The starting design is a 69-residue minibinder with three helices, modelled against a YlbF family regulator from a Tissierellia bacterium. Its second and third helices form most of the interface, laying hydrophobic side chains across the target's helices with polar contacts alongside. All structures and binding outcomes here come from computation, and none has been measured.

Target: MSNPYDKARELARSIKESDAYQKFMEQKKLIDEDPETKTMLSDFQKRQYELQLKQMNEEELSEEDSKKLQELFQILSLNNKASDYLAAEYQFGLMMQEISKTLSDIIDE

Starting design: DKIFEKLEENPFDFSEVFFEAIVELLESLASSPSDIKKVIKSFRKMEKLFDGYLENRKKLFEKIKKKKQ

In silico complex, binder last:
Amino acid sequence: MSNPYDKARELARSIKESDAYQKFMEQKKLIDEDPETKTMLSDFQKRQYELQLKQMNEEELSEEDSKKLQELFQILSLNNKASDYLAAEYQFGLMMQEISKTLSDIIDE
Amino acid sequence: DKIFEKLEENPFDFSEVFFEAIVELLESLASSPSDIKKVIKSFRKMEKLFDGYLENRKKLFEKIKKKKQ
Repeated sequence: MSNPYDKARELARSIKESDAYQKFMEQKKLIDEDPETKTMLSDFQKRQYELQLKQMNEEELSEEDSKKLQELFQILSLNNKASDYLAAEYQFGLMMQEISKTLSDIIDE
Repeated sequence: DKIFEKLEENPFDFSEVFFEAIVELLESLASSPSDIKKVIKSFRKMEKLFDGYLENRKKLFEKIKKKKQ
């Protein structure tokens, strides 16, 4: 029987061995080879993060910020590399969210 | 907190940063550090932020799918 520290490392290994993680890393490599697409993705993801940070801090969200985010996403969706990356990131994120919820439920017990 | 600093400094992969946050939480729970309450609080803040991030992405995907019809 291994100690909890070893179990934490086993979980991290299992996450890295998952299809979702491997597909996300493959798409990330493809984006790293395309600086123009990477720049647009980074701008979009930064704006998406900043929007969520404002919501969490109860700051006012402008309709212009939301519209700009949607416009960037539409442009990126026409780019196959960007679209594939964003979809792979989302699937990996769903797995991470599921694991997080399990941990939070256990902590709250 | 190192993890929030990473998000602020670079064009980012929030999903990867959240993965790191989960691993840090697990290692902290296993070692029971004196600041465990601070660690849990930071994690829950990150979790709430990540949940909203994914929900926003889901809504954006739904809008594109709707327009293709």

Each design is made from, and compared with, the template, meaning the best design so far. Substituted residues belong to the binder, and the partners they touch belong to the target.

What does F19L/E47K/L49Y do? Phe19 sits among target Ala12, Ile15, Lys16, Tyr21, Phe92 and Met96. Glu47 hydrogen-bonds to Ser100 and Ser104, and Leu49 touches Tyr49, Gln52, Leu53 and Met56.

Prediction: Binding is reduced. Leu19 loses target Ala12, Tyr21 and Phe92, the binder's new Tyr49 loses Leu53, and Lys47 lies along Ser100, Lys101 and Ser104. Leucine probably underfills the pocket around position 19.

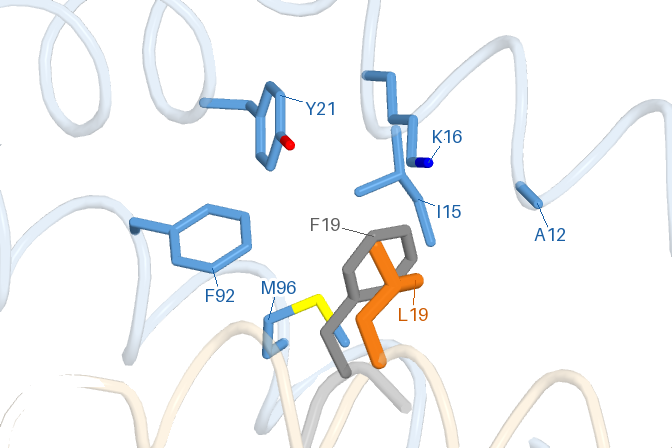
F19L near target Ile15, Tyr21 and Phe92, with the old side chain gray, the new one orange and target residues blue. These views use one predicted model apiece and draw its polar contacts as dashes; the text counts only contacts that most of the models share.

How does I22K/L54I fare? Ile22, in the second helix, rests against target Met96, Ile99 and Ser100. Leu54, in the third, meets Tyr90, Gly93, Leu94 and Gln97.

Prediction: Binding is much weaker, and no reliable complex emerges. Burying lysine's charge is a plausible cause, though isoleucine's branching near the backbone may also fit poorly.

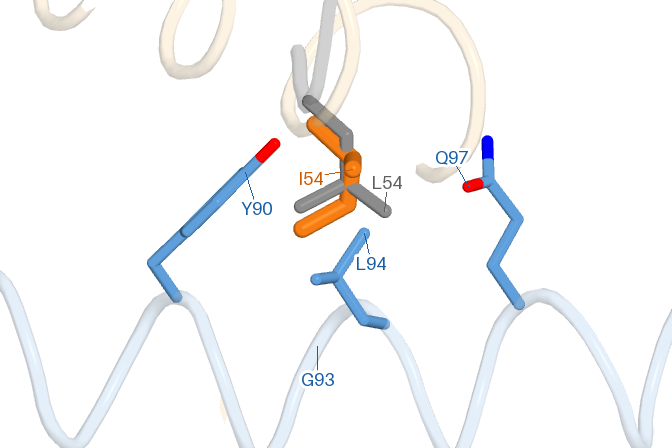
L54I beside target Tyr90, Gly93, Leu94 and Gln97.

What follows from R57H/K58M? Arg57 hydrogen-bonds to target Gln48 and the Leu86 backbone, and forms a salt bridge with Glu89. Both it and Lys58 touch Tyr90.

Prediction: Binding is greatly reduced. Both new residues still touch target Tyr90, but histidine makes none of arginine's polar links. Their loss may contribute in this setting, although the substitutions cannot be separated.

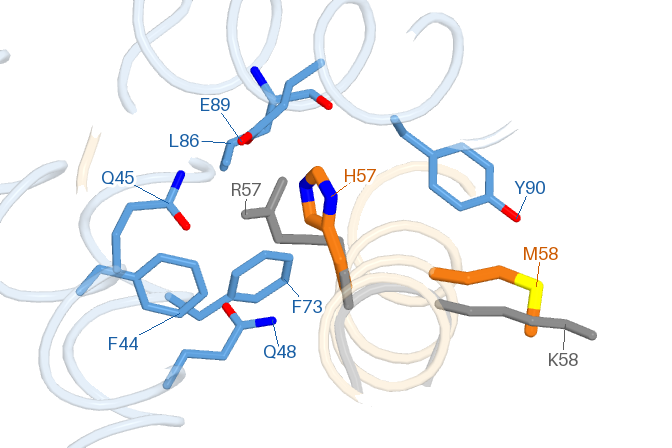
R57H/K58M near target Gln48, Glu89 and Tyr90.

And F50V/R57K? Phe50 lies over target Gly93, while Arg57 bridges Gln48 and Glu89.

Prediction: The pair is computed to be highly unfavorable, with no dependable placement of the binder. Keeping a positive charge at 57 is not enough. Glycine leaves room on a helix surface, which a ring may fill better than valine does.

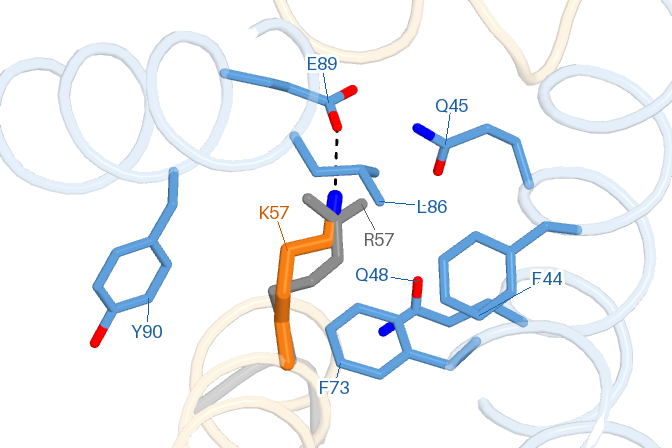
R57K near target Gln48, Leu86, Glu89 and Tyr90.

What happens with F18T/K67S? Phe18 covers target Met96 and Ser100, whereas Lys67, near the binder's end, only grazes Gln70 and Gln74.

Prediction: Binding is far weaker. Neither new residue keeps a stable contact with the target. Since the lysine touched so little, losing the ring's hydrophobic surface is the likelier cause.

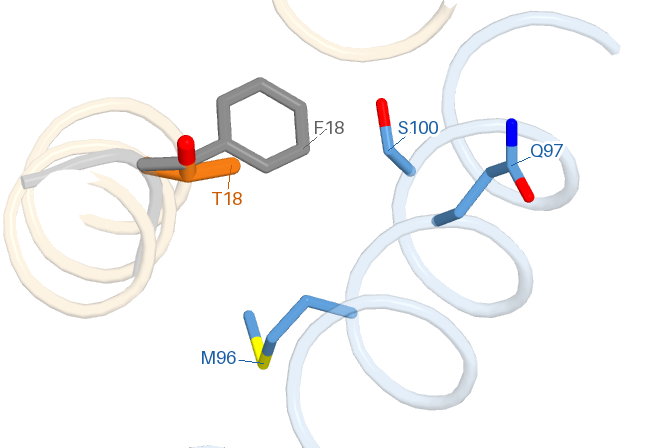
F18T beside target Met96, Gln97 and Ser100.

How about F18V/G52T? Phe18 lies against target Met96 and Ser100, and Gly52 just brushes Gln52.

Prediction: Binding is sharply reduced, and the docking is uncertain. Valine is hydrophobic but may be too short to replace the ring. Threonine also adds bulk where the third helix had no side chain.

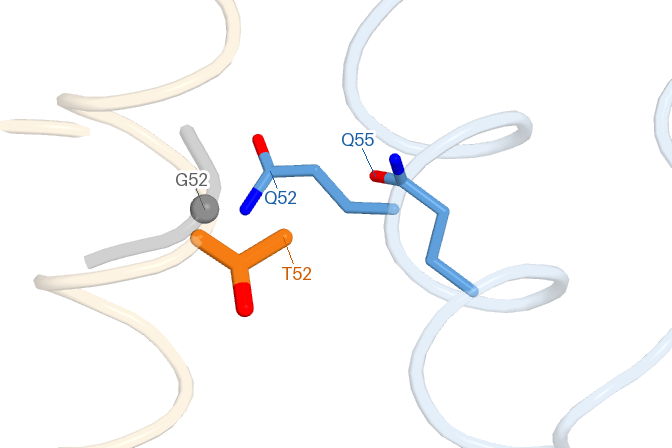
G52T near target Gln52 and Gln55.

What is the effect of E27L/L60P? Glu27 touches target Tyr5, and Leu60 nestles among Phe44, Leu69, Gln70 and Phe73.

Prediction: The change is computed to be unfavorable. Leu27 touches target Ala8 instead, and Pro60 retains only Phe73. Proline lacks the backbone hydrogen-bond donor a helix needs, so it may distort the helix as well as underfill the patch.

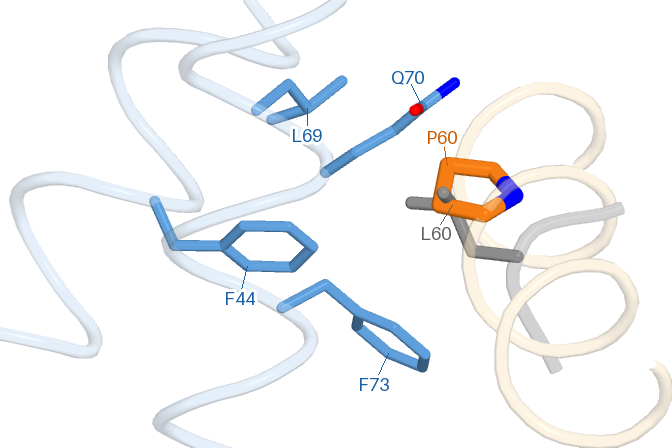
L60P beside target Phe44, Leu69, Gln70 and Phe73.

Where does A30S/N56R/R57P lead? Ala30 meets target Pro4 and Tyr5. Asn56 and Arg57 both hydrogen-bond to Gln48, and Arg57 also pairs with Glu89.

Prediction: Binding is much weaker, with no trustworthy arrangement of the chains. Proline in the middle of the third helix is a likely culprit, though the other substitutions may contribute.

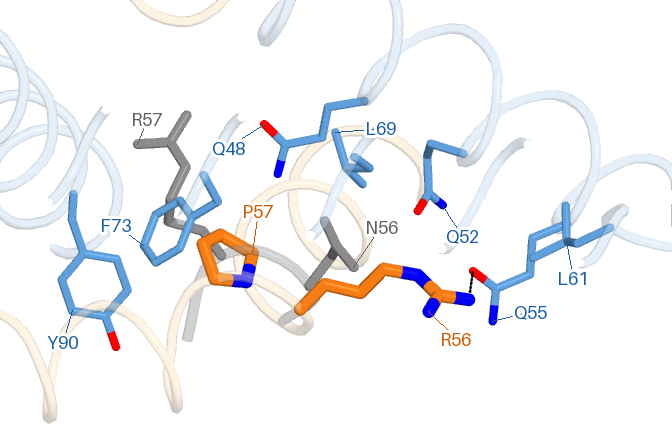
N56R/R57P near target Gln48, Gln52 and Tyr90.

What does E47K/K67L bring? Glu47 hydrogen-bonds to target Ser100 and Ser104, while Lys67 skims Gln70 and Gln74.

Prediction: Binding is improved, and this design becomes the template. Lys47 stretches along target Ser100, Lys101 and Ser104, and Leu67 only brushes Gln74. Binder Leu25 and Phe43 gain contacts with Leu103 and Ser104, respectively, so packing may tighten nearby. E47K also appeared in the first design, where its companions may have masked a benefit, but it is never tested alone.

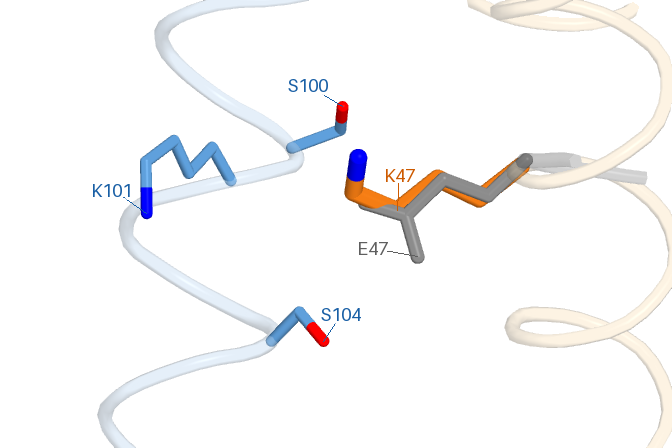
E47K beside target Ser100, Lys101 and Ser104.

How does E8K/F14M/F50I compare? Glu8, in the first helix, is in marginal contact with target Tyr49. Phe14 rests on that tyrosine, and Phe50 covers Gly93.

Prediction: Binding is greatly reduced. Lys8 and Met14 keep much the same contacts, but Ile50 has no lasting partner. As with valine, a branched side chain seems a poor replacement for the ring.

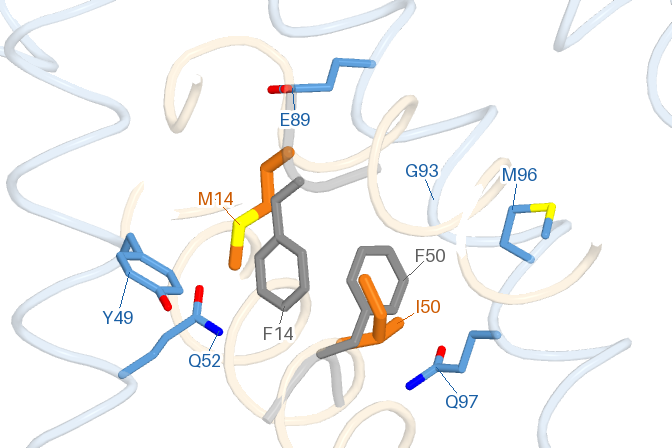
F14M/F50I near target Tyr49, Gly93 and Met96.

What comes of F19D/Y53H/K58V? Phe19 occupies the pocket lined by target Ile15, Tyr21, Phe92 and Met96. Tyr53 touches Gln48 and Tyr49, and Lys58 touches Tyr90.

Prediction: The combination is computed to be very unfavorable, and the binder finds no convincing position. Aspartate would have to shed water to enter a largely nonpolar pocket, which probably accounts for part of the loss.

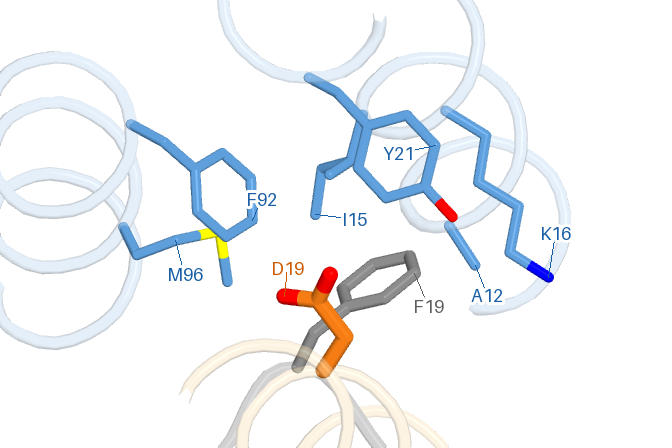
F19D among target Ile15, Tyr21, Phe92 and Met96.

What about D13Q/S15A/L60F? Asp13, in a loop, forms a salt bridge with target Lys28. Ser15 touches Phe24 and Phe92, and Leu60 meets Phe44, Leu69, Gln70 and Phe73.

Prediction: Binding is essentially unchanged, so the template stays. Gln13 loses the salt bridge, while Ala15 and Phe60 keep their predecessors' partners. Either all are tolerated, or a gain offsets a loss.

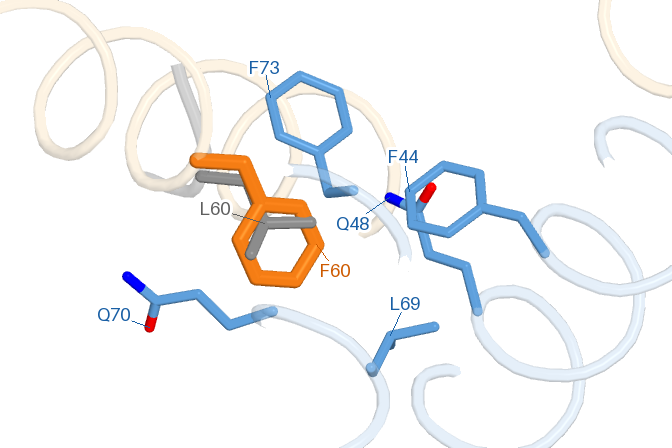
L60F among target Phe44, Leu69 and Phe73.

How does F43Y/L49P turn out? In this template Phe43 touches target Ser100 and Ser104, and Leu49 spans Tyr49, Gln52, Leu53 and Met56.

Prediction: Binding is weaker. Tyr43 hydrogen-bonds to the target's Ser100 backbone and reaches Ile107, but Pro49 keeps only Met56. Lost packing and helix strain may outweigh the new bond.

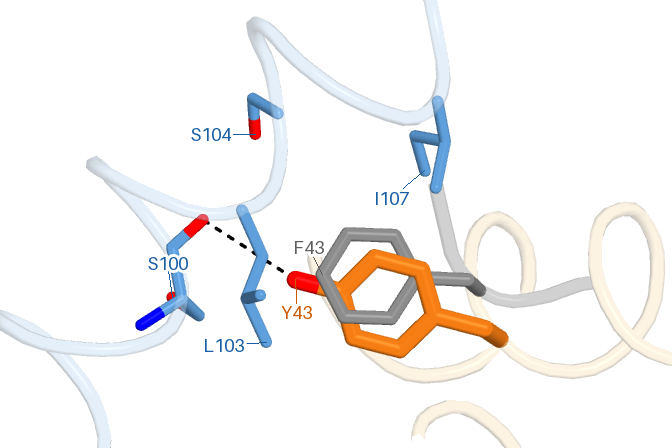
F43Y near target Ser100, Ser104 and Ile107.

What results from I22L/K47N? Ile22 sits against target Met96 and Ser100, and Lys47 runs along Ser100, Lys101 and Ser104.

Prediction: Binding is reduced by a wide margin. Leu22 trades its partners for target Leu103, and Asn47 keeps just a hydrogen bond to Ser100. Side-chain shape at 22 and length at 47 may both matter.

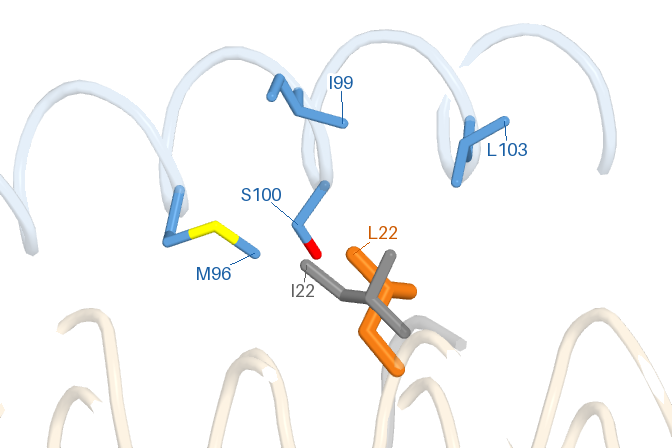
I22L near target Met96, Ser100 and Leu103.

What does F19N/N56F do? Phe19 contacts target Ile15, Lys16, Tyr21, Phe92 and Met96, while Asn56 now hydrogen-bonds to Gln52 and Gln55.

Prediction: Binding is far weaker. Phe56 finds target Gln48, Leu51 and Leu69, but Asn19 holds only Met96. Even without a charge, a small polar residue appears unable to fill this pocket.

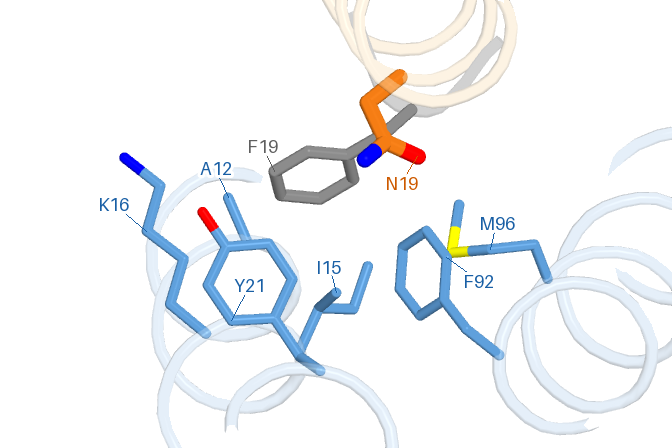
F19N among target Ile15, Tyr21, Phe92 and Met96.

And L26I/F50T? Leu26 touches target Ala8, Leu11 and Leu103, and Phe50 lies over Gly93.

Prediction: These substitutions are computed to be strongly unfavorable. Ile26 loses target Leu11, and Thr50 makes no persistent contact. Valine, isoleucine and threonine at 50 have each accompanied a large loss, which points toward the missing ring.

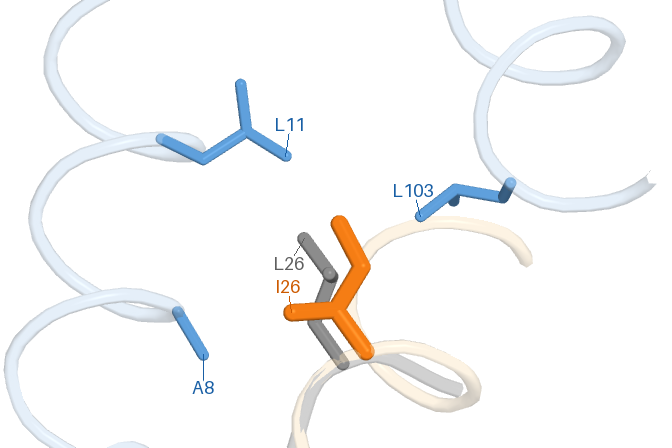
L26I beside target Ala8, Leu11 and Leu103.

How does F12D/L26A fare? Phe12, in the loop before the second helix, touches target Leu41, Ser42, Gln45 and Tyr85. Leu26 meets Ala8, Leu11 and Leu103.

Prediction: Binding is stronger, making this the new template. Asp12 hydrogen-bonds to target Ser42 and, through a backbone link, to Gln45. Ala26 keeps only Ala8, while binder Val23 gains Ala12. Aspartate may suit this partly polar edge, and alanine may let the helix settle differently, but their shares are unknown.

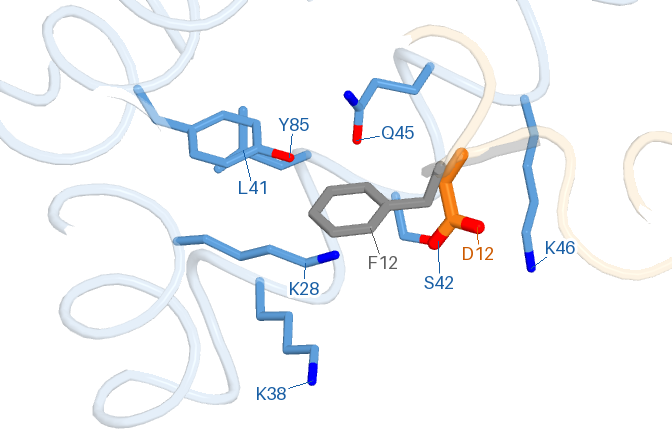
F12D near target Leu41, Ser42, Gln45 and Tyr85.

What happens with S15A/R57S/L60F? Ser15 hydrogen-bonds to target Glu89 and touches Phe92. Arg57 bonds to Gln48 and Glu89 and lies against Phe44 and Tyr90. Leu60 meets Phe44, Leu69, Gln70 and Phe73.

Prediction: Binding is improved, and all three substitutions enter the template. Ala15 keeps target Phe92. Ser57 keeps the Gln48 hydrogen bond and the Tyr90 contact, so the salt bridge is dispensable here. Phe60 touches Phe44, Gln48, Leu69 and Phe73. Serine may make room for that ring, though the earlier design with S15A/L60F differed in other ways too.

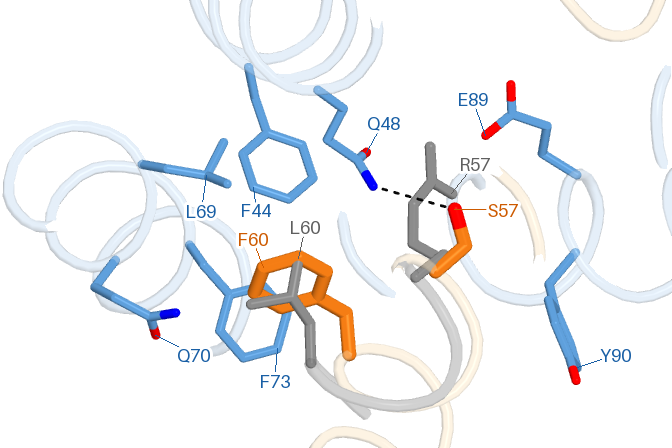
R57S/L60F near target Phe44, Gln48, Phe73 and Tyr90.

What is the effect of F19D/L54E? Phe19 fills its pocket between target Ala12, Ile15, Lys16, Tyr21, Phe92 and Met96, and Leu54 meets Tyr90, Gly93, Leu94 and Gln97.

Prediction: Binding is greatly reduced, and no credible complex forms. Both substitutions put negative charge against largely nonpolar surfaces, which is probably costly.

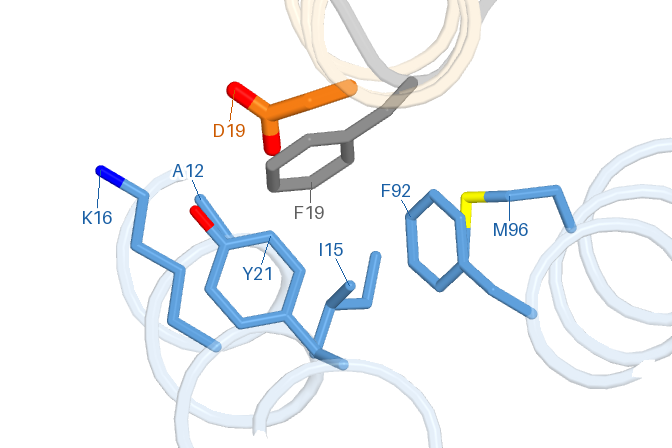
F19D, laid onto the earlier design's pose, among target Ile15, Tyr21, Phe92 and Met96.

The best design overall carries F12D/S15A/L26A/E47K/R57S/L60F/K67L. Its interface is modelled with confidence, and its predicted binding is much stronger than that of the starting design.

Final design: DKIFEKLEENPDDFAEVFFEAIVELAESLASSPSDIKKVIKSFRKMKKLFDGYLENSKKFFEKIKKLKQ

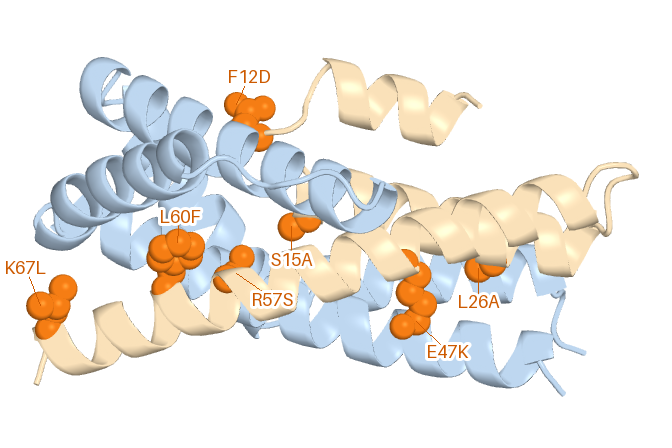
The final complex, with the target pale blue, the binder pale orange and side chains that differ from the start as orange spheres.

For this target, the predictions favor a hydrophobic center with well-matched shapes, although every design changed several positions at once. Binder Phe19 fills the pocket around target Ile15, Tyr21 and Phe92, while Phe18 and Ile22 cover Met96 and Ser100. On the binder's third helix, Phe50 lies over target Gly93, Leu54 meets Tyr90 and Leu94, and Leu49 meets Tyr49 and Met56. Position 60 takes leucine or phenylalanine against target Phe44, Leu69 and Phe73.

Around that center, the predictions favor aspartate at binder position 12 to bond with target Ser42, lysine at 47 along Ser100 and Ser104, and serine at 57, paired with Phe60, to bond with Gln48. Alanine is sufficient at 15 and 26. They disfavor charge at 19, 22 or 54, smaller residues in place of the rings at 18, 19 and 50, and proline within the third helix.